The target is an HPt domain-containing protein from Rhodobacterales, possibly a single domain of it, with the sequence: MNWARVQDLRREVGEDAFSEVVALFLEETESVAQTLRAPSPATPLTPGDLEDLMHFLKGAALNLGFDELARLCQTAEVDARTGTSAEIDITPILNAYDQSKSDLLAGLPRLGAVA

The starting binder is a nanobody (VHH) with the sequence: QVQLVESGGGMVQPGGSLRLSCAASGFPLSDYYNSWVRRAPGKGPEWVSTIYSKSNLTSYADSVKGRFTISRDNAKNTLYLQMNSLKPEDTALYYCATSDVDDYGMFIHWGQGTQVTVSS

Co-folded model of the target and the binder:
């Protein structure tokens, strides 16, 4: 967890909006994570779809201080773009997301108030 | 000048349908992630759906999956939300918002919202 980045986000959006902004990020990123866990057989994810989802997750991860997730998403984005593997391993990405989300929610009460 | 204008809200009965529109001016919607966010009475904002910039990939909150469809008409620079099988819990002010693909996570353009009320 990059807690310095979390504090910067808190400053950028303001104390009153911070919890709402975090909740919105987590709602959308959770939906993307579920899509990766159980893609629809009727609409399979193409390499282009995976590239776009990894780019999205990387950006959200960098904003939320999920640096490990961002690093994994960067690698997966490049692999999807270059076609170096038809099977990108999603399990480490989902594990990093789950761990980062847990760490964020556990650590938020410890950040204290910004006056 | 940059502007997002939502329309298409109204009052409907449960099980009804509405189509929301968001007309953008001053920038092309296709350069951004485009989202619908709603705020129900007495609640904080809730993310509803996103359409991604380069692909036709879409995402939905679990509460609306199978009932709502997001779409974008790049020629009209307009974002849509088709809402079917509406429920009283869908009652909210619906906002159109965009976020930068290079600086993701910050909604940089917002509309004024359009009210949807689902009641018998």

The site is mostly helical. It combines the target's hydrophobic L24, F25, L53 and F56 with its acidic E20, E27, E28, D49 and D52. In the starting design, the binder's framework lies along the target stretch from E20 to S31, CDR2 meets E28 and the region around D52, and CDR3 extends toward N63. Residues are numbered sequentially along each chain, without an antibody numbering scheme.

All structures and binding outcomes described here are computed, and none has been measured. Each design is made from, and compared with, the best one so far, called the incumbent.

## Design 1: positions 33 and 103

The pair Y33→M and D103→G is predicted to be tolerated. Methionine in CDR1 rests against target F56 as the tyrosine does, suggesting that this contact needs no aromatic ring. In CDR3, a marginal contact with target N63 becomes a backbone hydrogen bond. With no net gain, the starting design remains the incumbent.

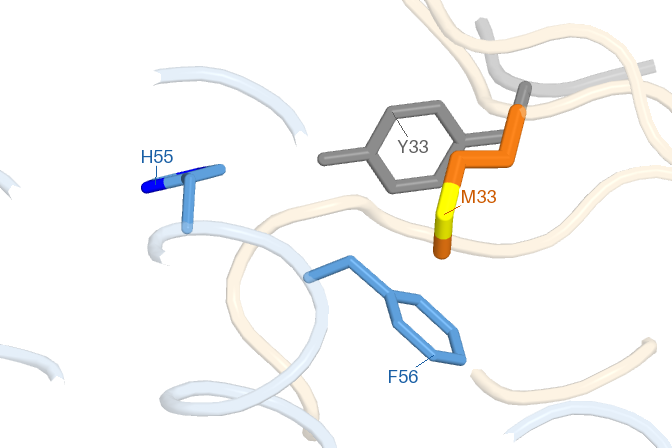
Y33→M beside target H55 and F56, with the old side chain in gray, the new one in orange and target residues in blue. Here and below, any dashes link polar atoms that lie close in one sampled model; the discussion ignores those that don't recur across predictions.

## Design 2: positions 57 and 104

Combining L57→D with Y104→W is predicted to be severely damaging, and the binder cannot be placed reliably. In the incumbent, L57 lies against target D49 and L53, while Y104 fits against target F25, F56 and A60 and hydrogen-bonds to E28. Aspartate may be repelled by D49, and tryptophan may be too large for the space. Neither is kept.

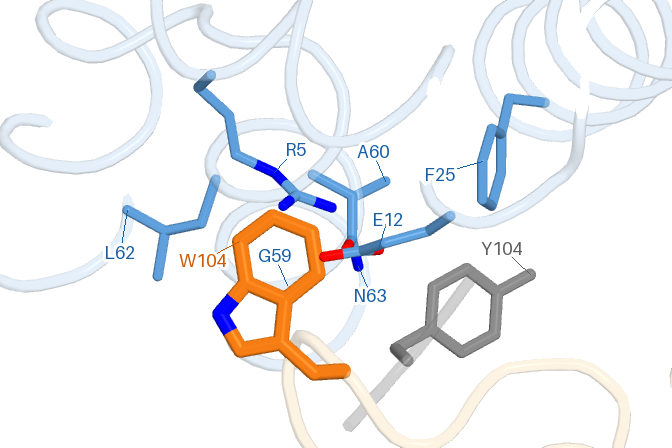
Y104→W laid onto the earlier pose, near target F25, G59, A60 and N63.

## Design 3: positions 33 and 52

Y33→R and Y52→N together are predicted to be highly damaging, leaving no dependable model of the complex. Both tyrosines contact target F56 in the incumbent, and Y52 also hydrogen-bonds to target E28. The polar replacements probably cover the phenylalanine poorly, and both are discarded.

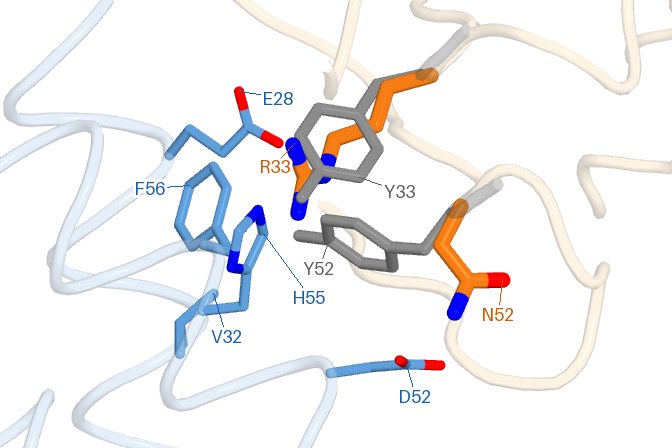
Y33→R and Y52→N laid onto the earlier pose, near target E28, D52 and F56.

## Design 4: positions 101 and 106

With V101→E and M106→L, predicted binding is essentially unchanged. Position 101 hydrogen-bonds to target H55 through its backbone, which glutamate preserves. Position 106 stays hydrophobic and trades contact with target V13 for F25. The changes are tolerated but not adopted.

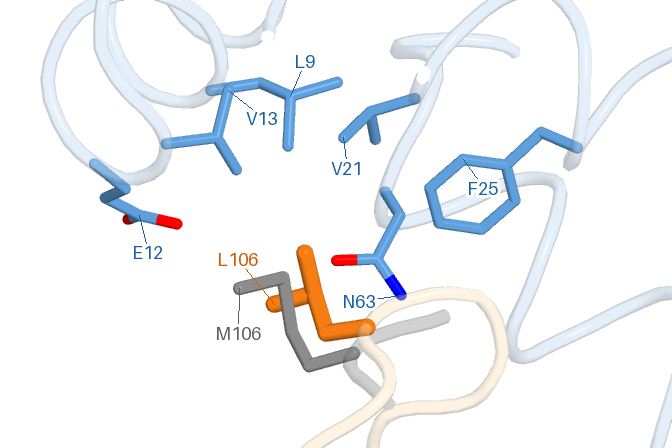
M106→L among target L9, V13, V21 and F25.

## Design 5: positions 57 and 105

L57→Y with G105→P is predicted to be advantageous, and this design becomes the incumbent. Tyrosine keeps the leucine's contacts with target D49 and L53 and also reaches the loop residue L45, whereas proline only grazes target N63. Elsewhere, binder K54 gains a salt bridge to target E51, though it also nears the like-charged R81, and binder Y104 loses its backbone bond to N63. Broader packing at 57 is a plausible cause, but the two changes are not separated.

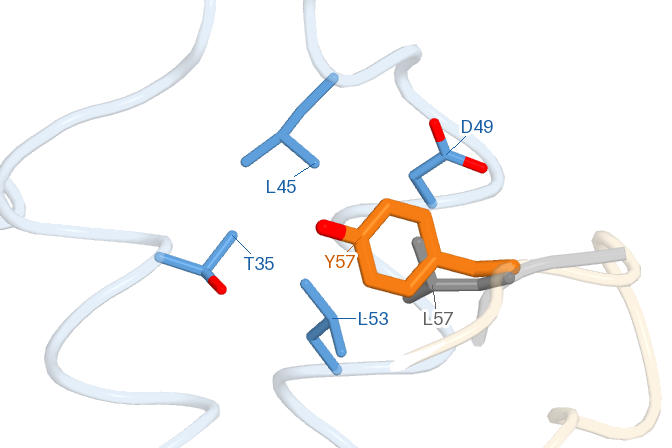
L57→Y beside target T35, L45, D49 and L53.

## Design 6: positions 54 and 57

Making K54→Q and Y57→L is predicted to be damaging. Glutamine retains the backbone hydrogen bond to target D52 but cannot form the salt bridge to E51, and leucine falls short of target L45. Either loss could account for the decline, and the incumbent stands.

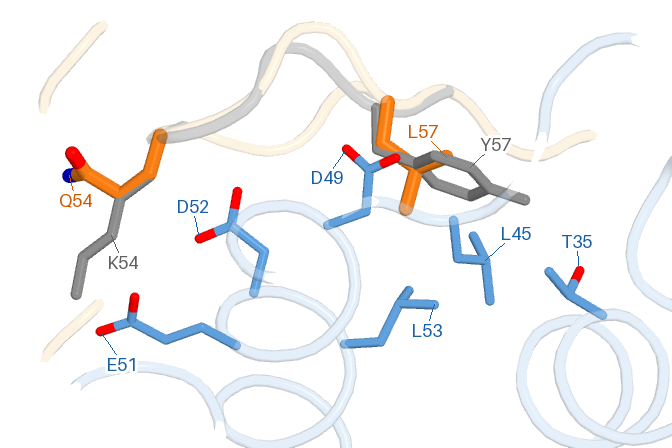
Y57→L and K54→Q with target L45, D49, E51, D52 and L53.

## Design 7: positions 55 and 106

The changes S55→K and M106→N are predicted to be severely damaging and are dropped. No reliable binding arrangement emerges. The incumbent's S55 sits against target G48 and D49 and hydrogen-bonds to D49 and D52, a close fit that a long lysine may disrupt despite its complementary charge. Binder M106 has only faint contacts here, so its part is unclear.

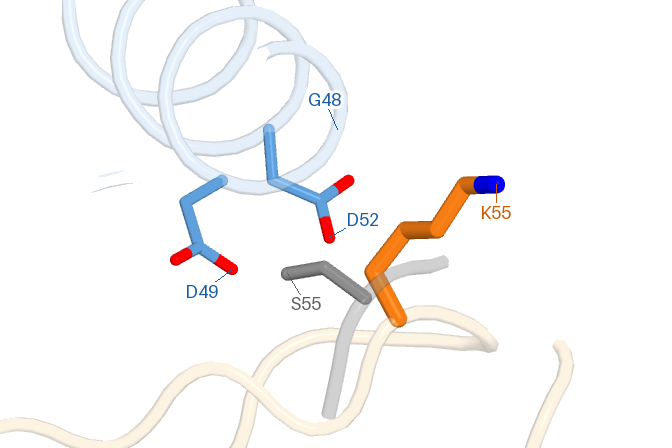
S55→K laid onto the earlier pose, beside target G48, D49 and D52.

## Design 8: positions 52 and 105

For Y52→S with P105→R, the predicted effect is strongly damaging, and the binder's placement becomes uncertain. Serine is probably too short to replace a tyrosine that spans target D52, L53 and F56 and bonds to E28. Arginine also adds bulk and charge where proline hardly meets the target. The incumbent is retained.

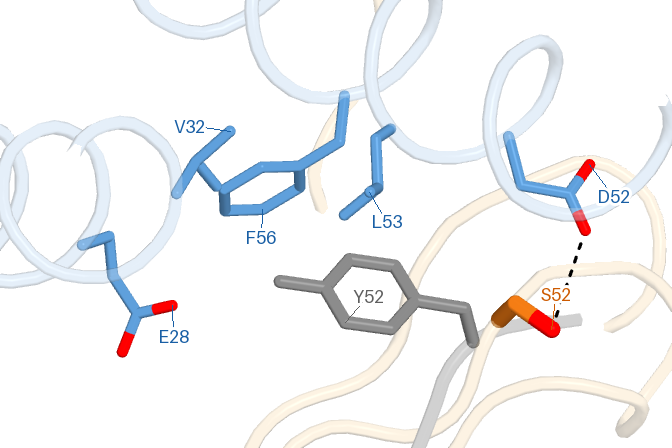
Y52→S with target E28, D52, L53 and F56.

## Design 9: positions 52 and 101

Y52→M and V101→T are predicted to be tolerated, without displacing the incumbent. Methionine gives up the hydrogen bond to target E28 but still lies against D52 and F56, and threonine makes a backbone bond to target H55. Nonpolar bulk at 52 may therefore matter more than the hydroxyl, although new contacts, including a salt bridge from binder D103 to target K58, could be compensating.

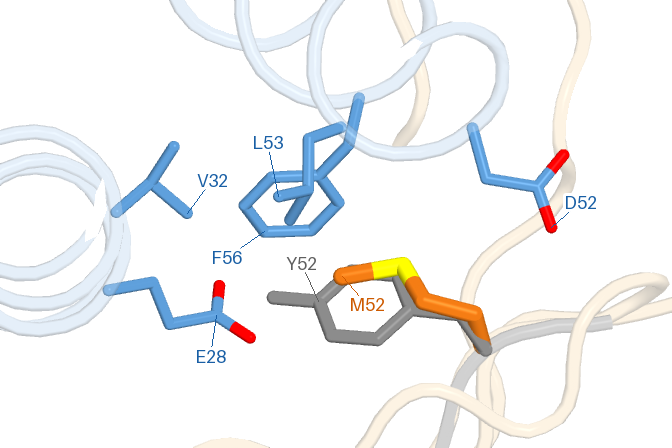
Y52→M with target E28, D52, L53 and F56.

## Design 10: positions 53 and 56

Introducing S53→D and N56→L is predicted to be very damaging, with no trustworthy pose, and neither is carried forward. Both original residues only brush target D52, so lost contacts explain little. Repulsion between the new aspartate and D52 is possible, as is distortion of the CDR2 turn by leucine.

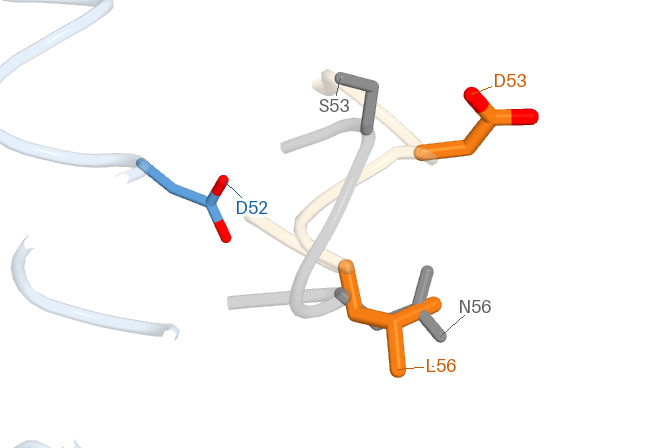
S53→D and N56→L near target D52.

## Design 11: positions 53 and 105

S53→K paired with P105→L is predicted to be tolerated. Lysine makes only light contact with target D52 and H55, and leucine has no lasting partner. Hydrogen bonds from binder Y52 to target E28 and from binder Y60 to target S31 disappear, perhaps offset by new packing against target H55 and F56. The incumbent is unchanged.

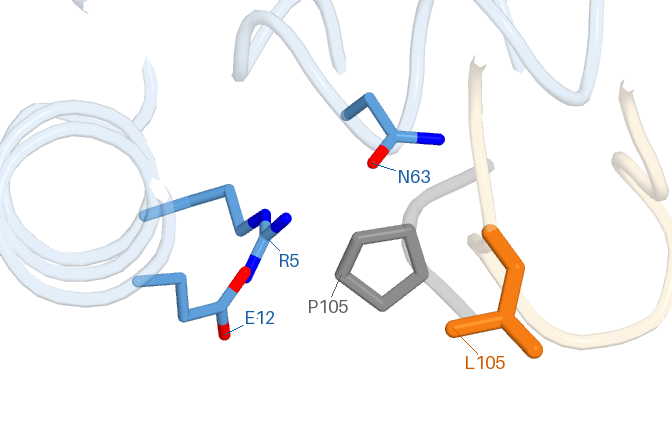
P105→L with target R5, E12 and N63.

## Design 12: positions 59 and 105

Together, S59→R and P105→G are predicted to be damaging. Arginine engages the target more than serine does, hydrogen-bonding to S31 and T35 and resting against V32, while glycine, like proline, stays peripheral. The neighbouring binder residue Y60 loses its backbone bond to S31, but design 11 tolerates that loss, so the contacts do not readily explain the result. The pair is set aside.

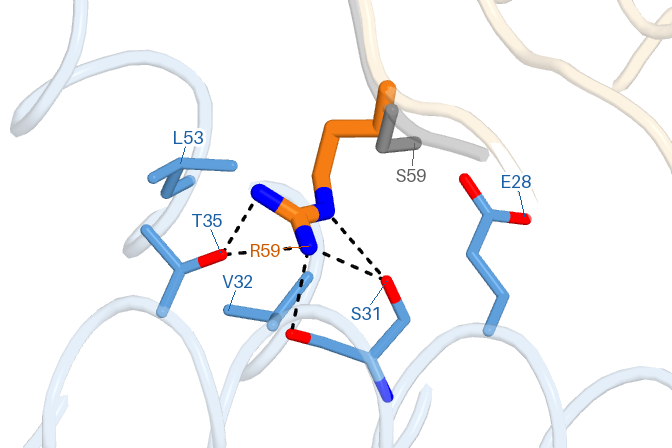
S59→R beside target S31, V32 and T35.

## Design 13: positions 55 and 107

S55→D with F107→H is predicted to be severely damaging, and the complex cannot be modelled with confidence. Aspartate would put a negative charge where serine bonds to target D49 and D52, making repulsion a likely factor. Binder F107 has no persistent target contact in this incumbent, though an indirect effect remains possible. Both changes are rejected.

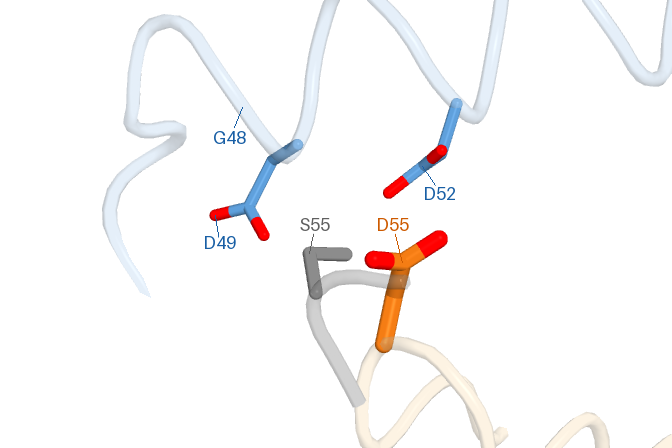
S55→D beside target G48, D49 and D52.

## Design 14: positions 99 and 105

The combination of S99→R and P105→G is predicted to be advantageous and gives a new incumbent. Where serine has no stable partner, arginine forms a salt bridge with target E28. Glycine itself only skims target F25, but binder Y104 regains its backbone bond to target N63 and meets G59, and binder M106 reaches target L9. Design 12 shares P105→G, which suggests that arginine is better placed at 99 than at 59, without excluding a contribution from glycine.

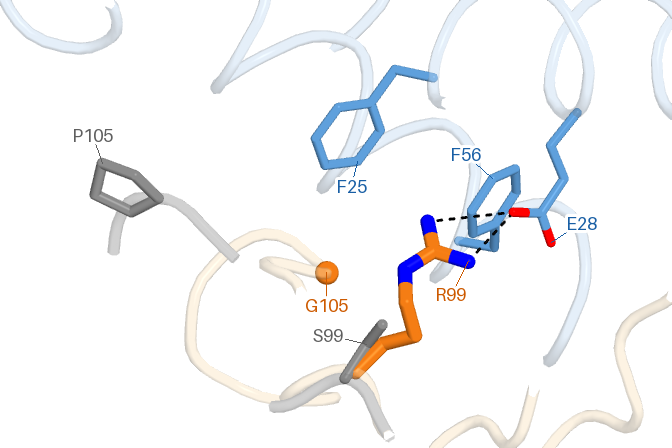
S99→R and P105→G near target F25, E28 and F56, with the old binder laid onto the new pose.

## Design 15: positions 57 and 107

Y57→L and F107→R are predicted to be damaging, so the incumbent holds. Leucine here touches the same target residues as tyrosine (L45, D49 and L53), but arginine loses the phenylalanine's contact with target L24. Binder V37 also leaves L24, and binder Y52 loses its contacts with target E28 and D52. Poorer burial of L24 may contribute, though the smaller side chain at 57 could matter too.

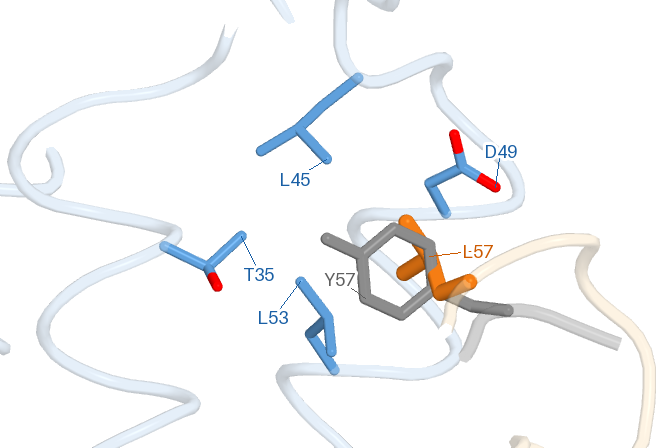
Y57→L beside target T35, L45, D49 and L53.

## Design 16: positions 52 and 55

Pairing Y52→K with S55→D is predicted to be highly damaging, yielding no credible pose. Lysine replaces the ring that lies against target L53 and F56, and aspartate would face target D52, the serine's hydrogen-bond partner. Lost packing and charge repulsion are both plausible, and neither change is kept.

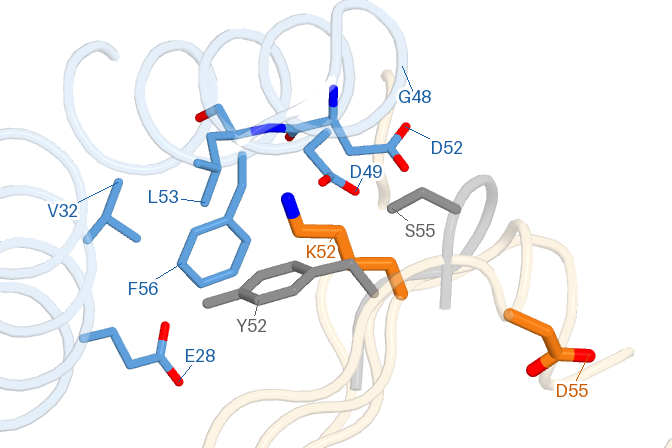
Y52→K and S55→D with target E28, D49, D52, L53 and F56.

## Design 17: positions 56 and 104

N56→G with Y104→G is predicted to be advantageous, and both are adopted. Position 56 remains at the fringe of target D52. The incumbent's Y104 lies against target G59, L62 and N63, whereas glycine makes only slight contacts, and binder D103 gains a backbone bond to N63. The gain comes despite the loss of the salt bridge from binder K54 to target E51. The contacts do not fully explain it, though either glycine may relieve strain in its loop.

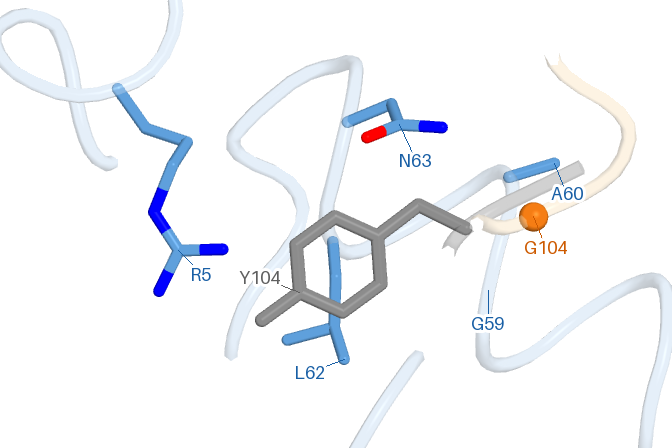
Y104→G near target G59, A60, L62 and N63.

## What the predictions favor

Design 17 is the best overall, with predicted binding far better than that of the starting design. It differs from the start by N56→G, L57→Y, S99→R and Y104→G.

Its sequence is: QVQLVESGGGMVQPGGSLRLSCAASGFPLSDYYNSWVRRAPGKGPEWVSTIYSKSGYTSYADSVKGRFTISRDNAKNTLYLQMNSLKPEDTALYYCATRDVDDGGMFIHWGQGTQVTVSS

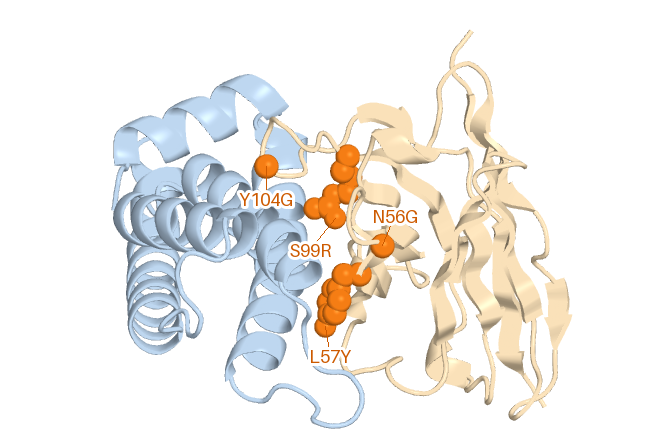
The whole final complex, with the target in pale blue, the binder in pale orange and side chains that differ from the start as orange spheres.

The predictions favor a binder that covers the target's hydrophobic residues with sizeable nonpolar side chains. Binder Y33 and Y52 cover target F56, with methionine tolerated at either position, and binder Y57 spans target L45 and L53. Binder M106 meets target L9 and F25, while binder V37, P45 and F107 surround target L24.

The target's acidic residues are best met by positive charges and hydrogen-bond donors in particular places: binder R39 at target E20, binder R99, T50 and Y52 at target E28, and the small S55 at target D52. Backbone bonds from binder W47, K54, Y60, V101 and D103 complete the modelled interface, and the best design has glycine at 56, 104 and 105.

The predictions disfavor designs with aspartate at binder positions 53, 55 or 57, near target D49 and D52. They also disfavor those with charged or small polar residues at 33, 52, 106 or 107, or with added bulk at 55, 56, 59 or 104. Because every change is made alongside another, these preferences are inferences from pairs, best supported where they recur, as at positions 52 and 55.